# Side-chain edits in a minibinder against an Asgard O-acetyl-ADP-ribose deacetylase

The starting design is a 67-residue helical minibinder that rests its first and third helices against an O-acetyl-ADP-ribose deacetylase from the Asgard group. All structures and binding effects described here are computed, not measured.

Target sequence: MERKVGAVVVKTYMGDITELTVDAIANAANSDLWMGSGVAGAIKSKGGQQIEDEALSMGPIRPGEAVMTTAGVLPSKYVIHCAGMPPGGKATYWKVLSSVQAALNIASNHNLSSVAFPAIGAGVGGLAEEQSAKAIIEGIAHYSRKPSSVKEITVVGLNKSMCDCFCNAIKECEEQES

Starting binder: SANDLSPQELVRLIRRILRHVRAGGRSPANRRRRRAAIAALEQLHAELSDPDAREFIASVIRVLRRQ

In helix 1, Pro7, Leu10 and Val11 lie against target Tyr93 or Trp94, while Arg12 and Arg15 pair with target glutamates. In helix 3, Ala53 and Phe56 also meet Trp94, and Asp52 forms a salt bridge with target Lys95. Throughout, residues numbered above 90 are the target's and the rest are the binder's. Each round is compared with the parent sequence, the best design up to that point.

## Round 1: A2P and S49T

Ala2 and Ser49 sit in loops and make no lasting contact with the target. The predicted result of editing both is no net effect on binding. Pro2 and Thr49 also stay clear of the interface, and neither is kept.

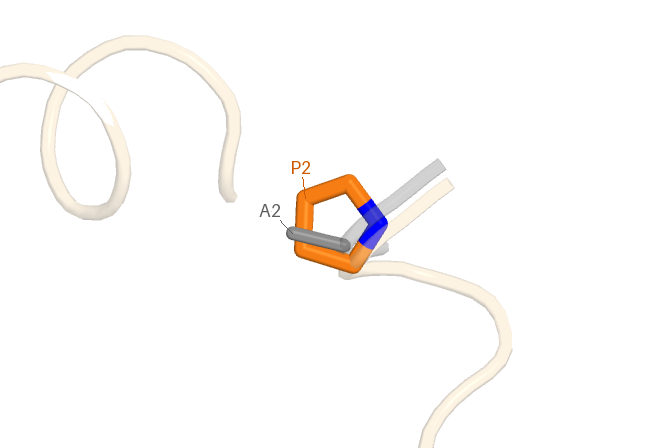
A2P, with no target residue near enough to draw; close-ups show old side chains in gray, new ones in orange and target residues in blue. Dashes in these pictures mark polar contacts in a single prediction; the discussion ignores those that don't recur across predictions.

## Round 2: D50Q

Loop residue Asp50 only grazes target Trp94. The D50Q variant is predicted to bind about equally well. Gln50 is just as peripheral, and although contacts with Arg145 and Gln176 appear elsewhere, the parent sequence stands.

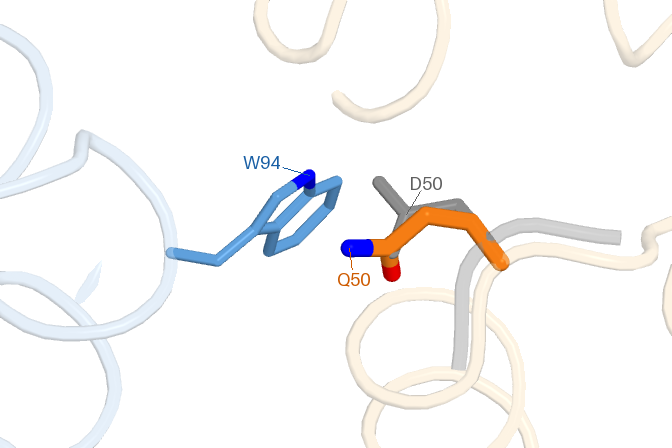
D50Q beside target Trp94.

## Round 3: V11F

Val11, in helix 1, touches target Tyr93 and Glu138. With V11F, predicted binding improves. The pose shifts, and Phe11 reaches Trp94, Leu97, Glu138 and His142. The larger side chain probably fills space between target helices that valine cannot span. V11F enters the parent sequence.

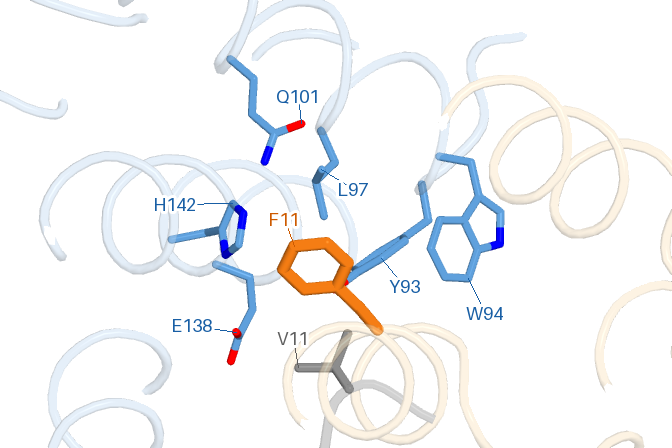
V11F among target Tyr93, Trp94, Leu97, Glu138 and His142.

## Round 4: F56K

Phe56, in helix 3, lies against target Trp94 and Leu97. According to the model, F56K likely diminishes binding severely. The variant cannot be placed reliably, so its contacts are unknown, but a charged amine is presumably a poor substitute for a ring on this nonpolar patch. Phe56 stays.

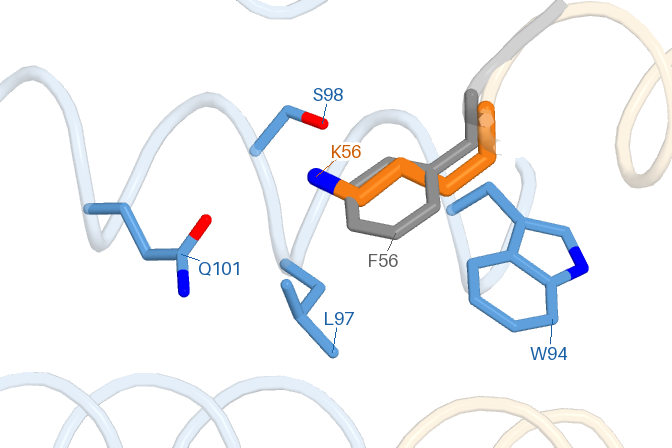
F56K laid onto the parent pose, near target Trp94, Leu97, Ser98 and Gln101.

## Round 5: F11M

Phe11 contacts target Trp94, Leu97, Glu138 and His142. Changing it to methionine has no net effect on computed binding. Met11 keeps these partners and adds Tyr93, suggesting that the position needs nonpolar reach more than aromaticity. The parent sequence retains Phe11.

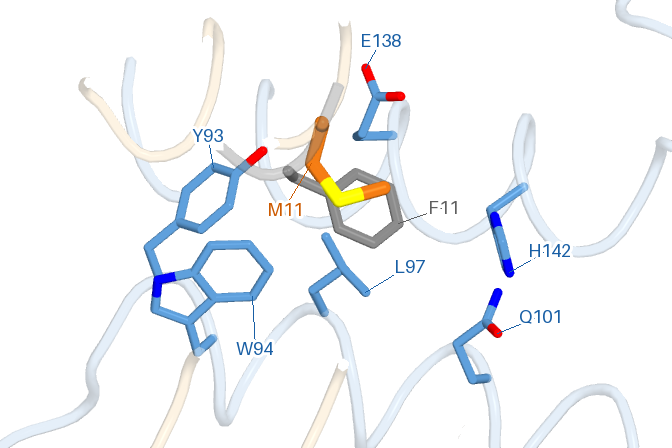
F11M among target Tyr93, Trp94, Leu97, Glu138 and His142.

## Round 6: R15M and A23P

Arg15, in helix 1, forms salt bridges with target Glu138 and Glu177 and leans on His142, while loop residue Ala23 brushes Lys146. The double variant is predicted to bind better.

Met15 gives up the salt bridges and lies against His142 and Arg145. Pro23 meets Arg145 and Lys146, and binder Leu18 gains side-chain contact and a backbone hydrogen bond with Arg145. Nonpolar groups may suit the aliphatic stems of these basic residues, and removing Arg15 may ease repulsion from them. Both edits are carried forward, and neither can be credited alone.

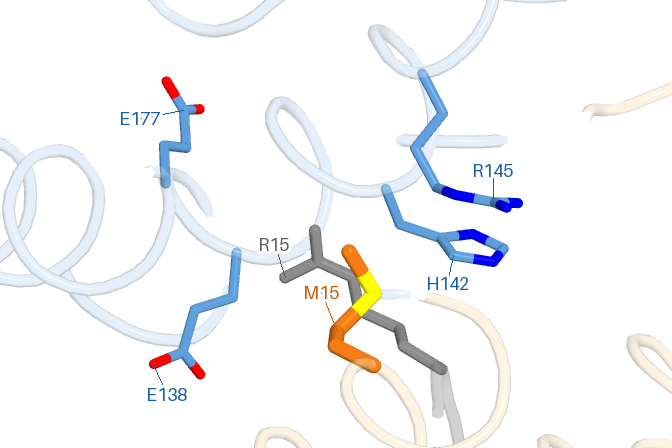
R15M with target Glu138, His142, Arg145 and Glu177.

## Round 7: L18I

Leu18, in helix 1, holds target Arg145 through both its side chain and its backbone. With L18I, predicted binding deteriorates. Ile18 keeps both interactions, but Pro23 loses touch with Arg145. Branching at the β-carbon may fit this part of the helix less well. Leu18 stays.

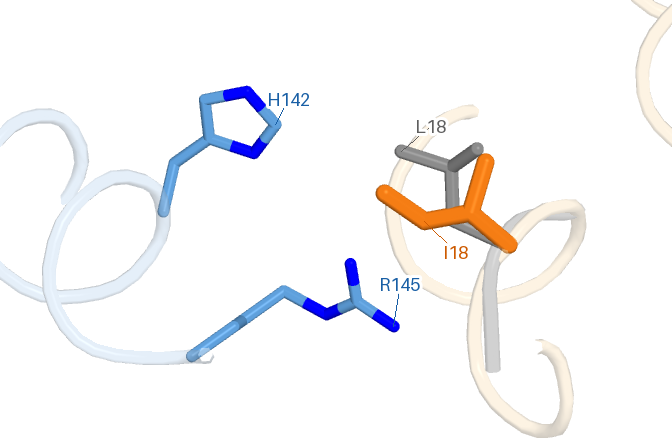
L18I beside target His142 and Arg145.

## Round 8: A53D

Ala53, in helix 3, sits against target Trp94. The model suggests that A53D diminishes binding. Asp53 hydrogen-bonds to Trp94, but the Met15 contact and the Leu18 hydrogen bond with Arg145 are lost. The new bond probably does not repay the cost of partly burying a carboxylate, and the edit is dropped.

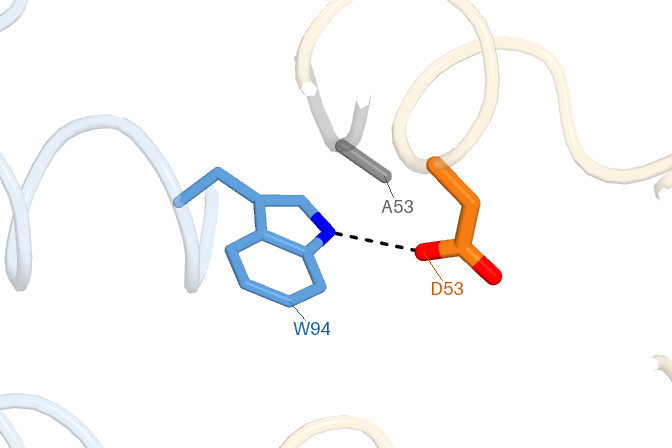
A53D beside target Trp94.

## Round 9: F56A

Phe56 spans target Trp94 and Leu97 in the parent sequence. Trimming it to alanine brings a large predicted impairment. Ala56 still touches Trp94 but falls short of Leu97, and helix 1 loses some contacts with Trp94 and Arg145. Since alanine adds no charge, losing the ring appears costly in itself. Phe56 is retained.

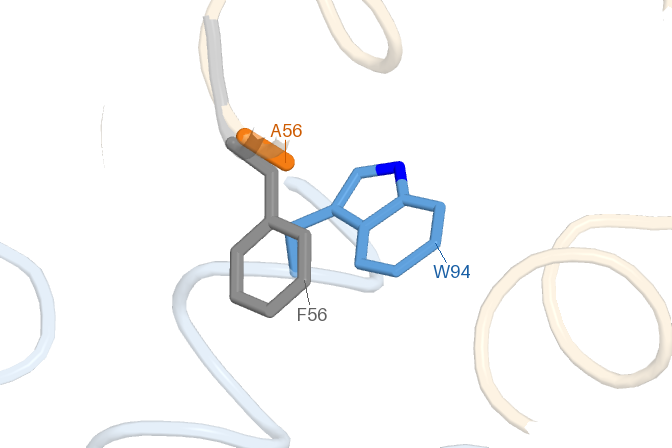
F56A near target Trp94, with the parent binder laid onto the new pose.

## Round 10: L10V and F56Q

Leu10 and Phe56 both touch target Trp94, and Phe56 also meets Leu97. The variant with both edits is predicted to bind far worse, and no dependable pose emerges. The other edits at position 56 suggest that losing the ring could be enough, but the contribution of L10V cannot be separated. Neither edit is kept.

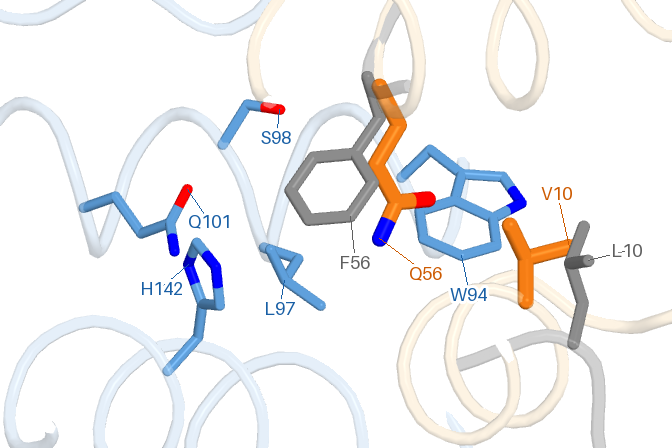
L10V and F56Q laid onto the parent pose, near target Trp94, Leu97 and His142.

## Round 11: R12F

Arg12, in helix 1, forms a salt bridge with target Glu172 and touches Gln176. With R12F, computed binding improves. Phe12 settles against Glu138, Cys173 and Gln176, while binder Gln8 trades its hydrogen bond to Gln131 for bonds to Lys134 and Glu138. A ring covering this surface may be worth more than an ion pair that competes with water. R12F joins the parent sequence.

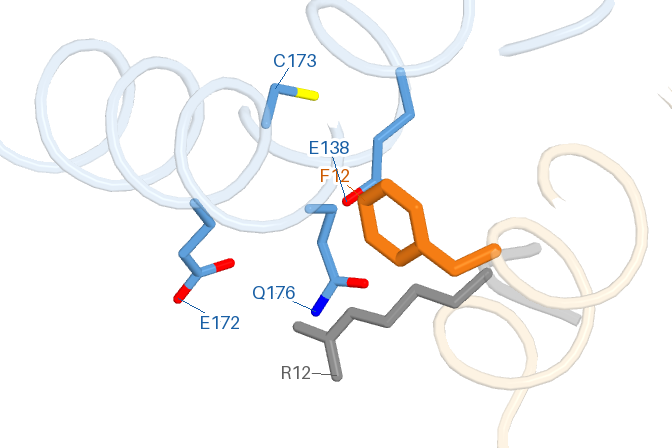
R12F with target Glu138, Glu172, Cys173 and Gln176.

## Round 12: Q8S

Gln8, in helix 1, hydrogen-bonds to target Lys134, Glu138 and Glu172. According to the model, Q8S likely enhances binding. Ser8 keeps only the bond to Glu138, and Phe12 now also contacts Glu172. The shorter side chain may leave room for that ring and lose less flexibility on binding. Q8S is carried forward.

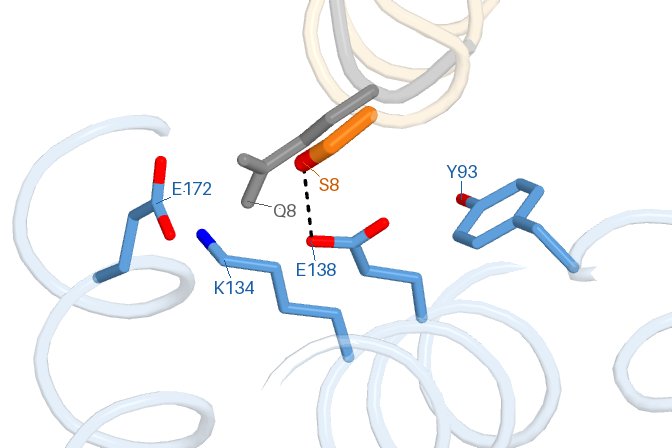
Q8S with target Tyr93, Lys134, Glu138 and Glu172.

## Round 13: R22I and S59K

Neither Arg22, in a loop, nor Ser59, in helix 3, has a persistent target contact in the parent sequence. Editing both has no net effect on predicted binding. Ile22 and Lys59 likewise find no partner, and the edits are not adopted.

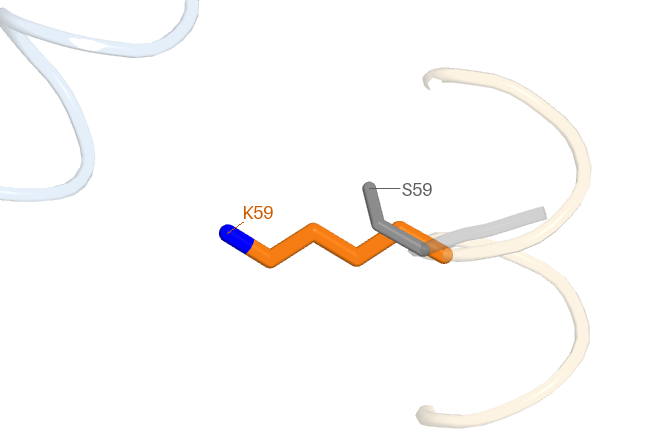
S59K, with no target residue near enough to draw.

## Round 14: L18I

L18I is now tested in a parent sequence carrying Phe12 and Ser8, where Leu18 still engages target Arg145. The variant is predicted to bind the target more weakly. Ile18 preserves the side-chain contact and backbone hydrogen bond, so the contacts do not explain the decline. Leu18 remains.

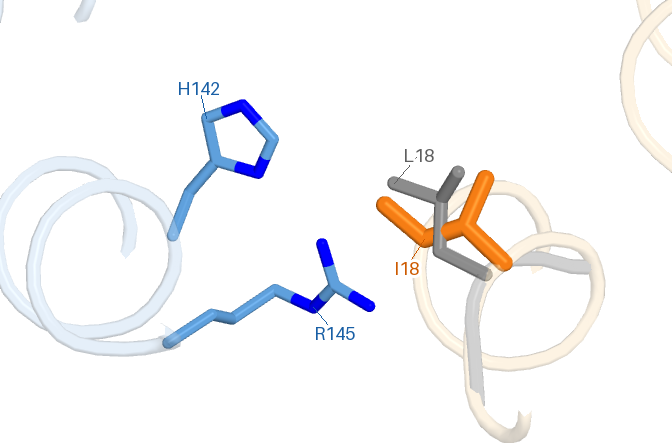
L18I near target His142 and Arg145.

## Round 15: L10F

Leu10, in helix 1, rests against target Trp94. With L10F, modelled binding deteriorates. Phe10 still meets Trp94, but contacts of Phe12 with Glu172, Asp52 with Lys95 and Phe56 with His142 are lost. The added bulk may nudge both helices out of position. Leu10 is kept.

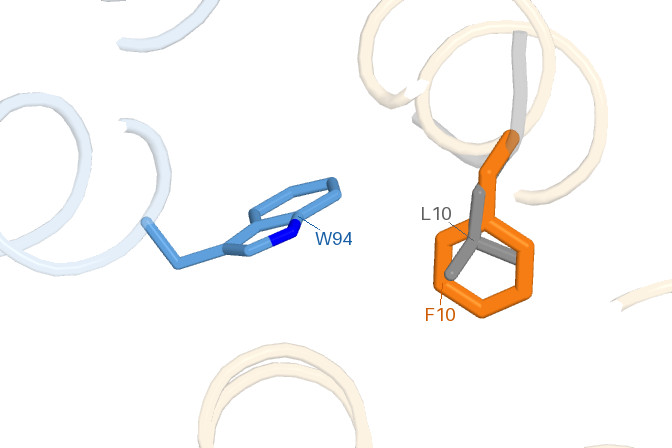
L10F beside target Trp94.

## Round 16: E42Q

Glu42 lies in helix 2 and has no regular contact with the target. The model indicates that E42Q likely has no effect on binding. Gln42 is also off the interface, and the parent sequence is unchanged.

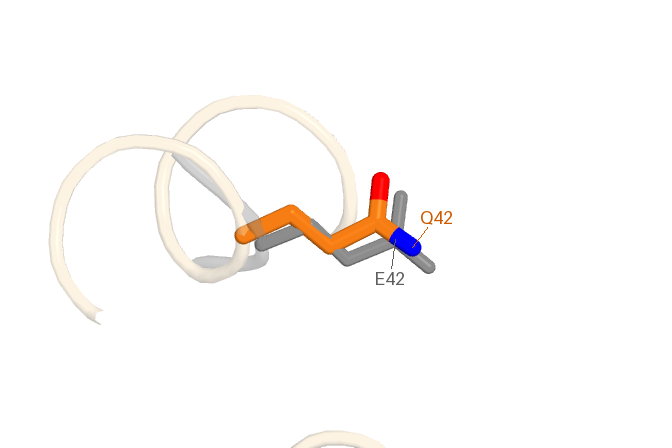
E42Q, with no target residue near enough to draw.

## Round 17: L18V

Leu18 lays its side chain against target Arg145 and hydrogen-bonds to it through the backbone. Changing it to valine is predicted to impair binding. Val18 keeps the hydrogen bond but loses the side-chain contact. Isoleucine keeps that contact and also fares worse in the predictions, so their shared β-branching may matter as well as length. Leu18 stays.

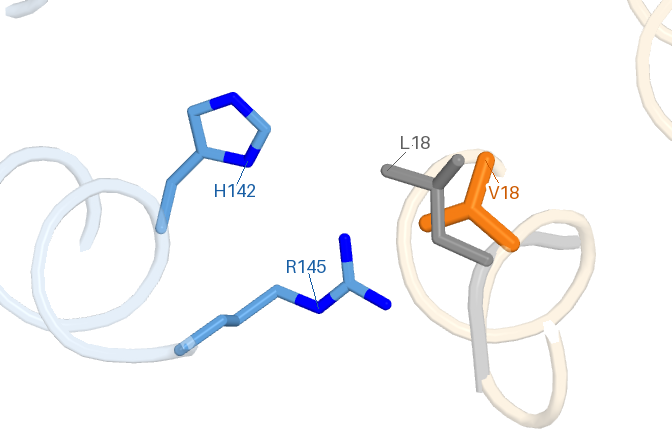
L18V beside target His142 and Arg145.

## The resulting design

The best design carries Q8S, V11F, R12F, R15M and A23P. It is predicted to bind far better than the starting design, with a confidently modelled interface.

Final binder: SANDLSPSELFFLIMRILRHVRPGGRSPANRRRRRAAIAALEQLHAELSDPDAREFIASVIRVLRRQ

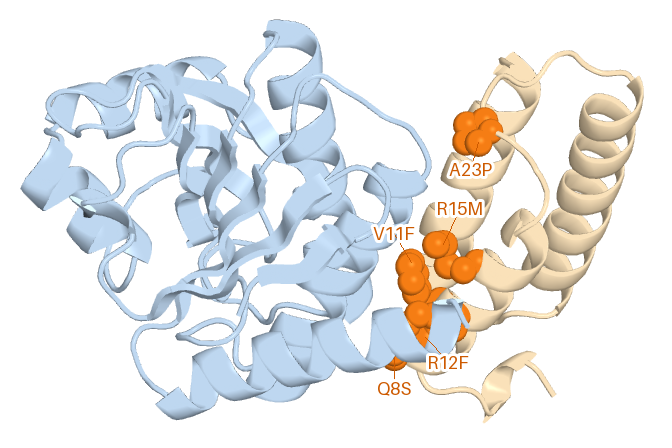
The final complex, with the target in pale blue, the binder in pale orange and side chains that differ from the start as orange spheres.

## What this target wants from a binder

The predictions favor large nonpolar side chains over target Trp94, Leu97 and His142: phenylalanine at binder position 56, and phenylalanine or methionine at 11. Around Trp94, they favor leucine over phenylalanine at 10 and alanine over aspartate at 53, with Asp52 and Glu55 pairing with nearby Lys95.

Toward target Glu138, Glu172 and Cys173, the favored residues are phenylalanine at 12 and a small hydrogen-bonding serine at 8. Around Arg145 and Lys146, they are leucine at 18 and the jointly tested Met15 and Pro23.

The predictions argue most strongly against small, polar or charged replacements for Phe56, and also against β-branched residues at 18. The starting salt bridges at 12 and 15 appear dispensable, and the edits tried away from the interface make little predicted difference.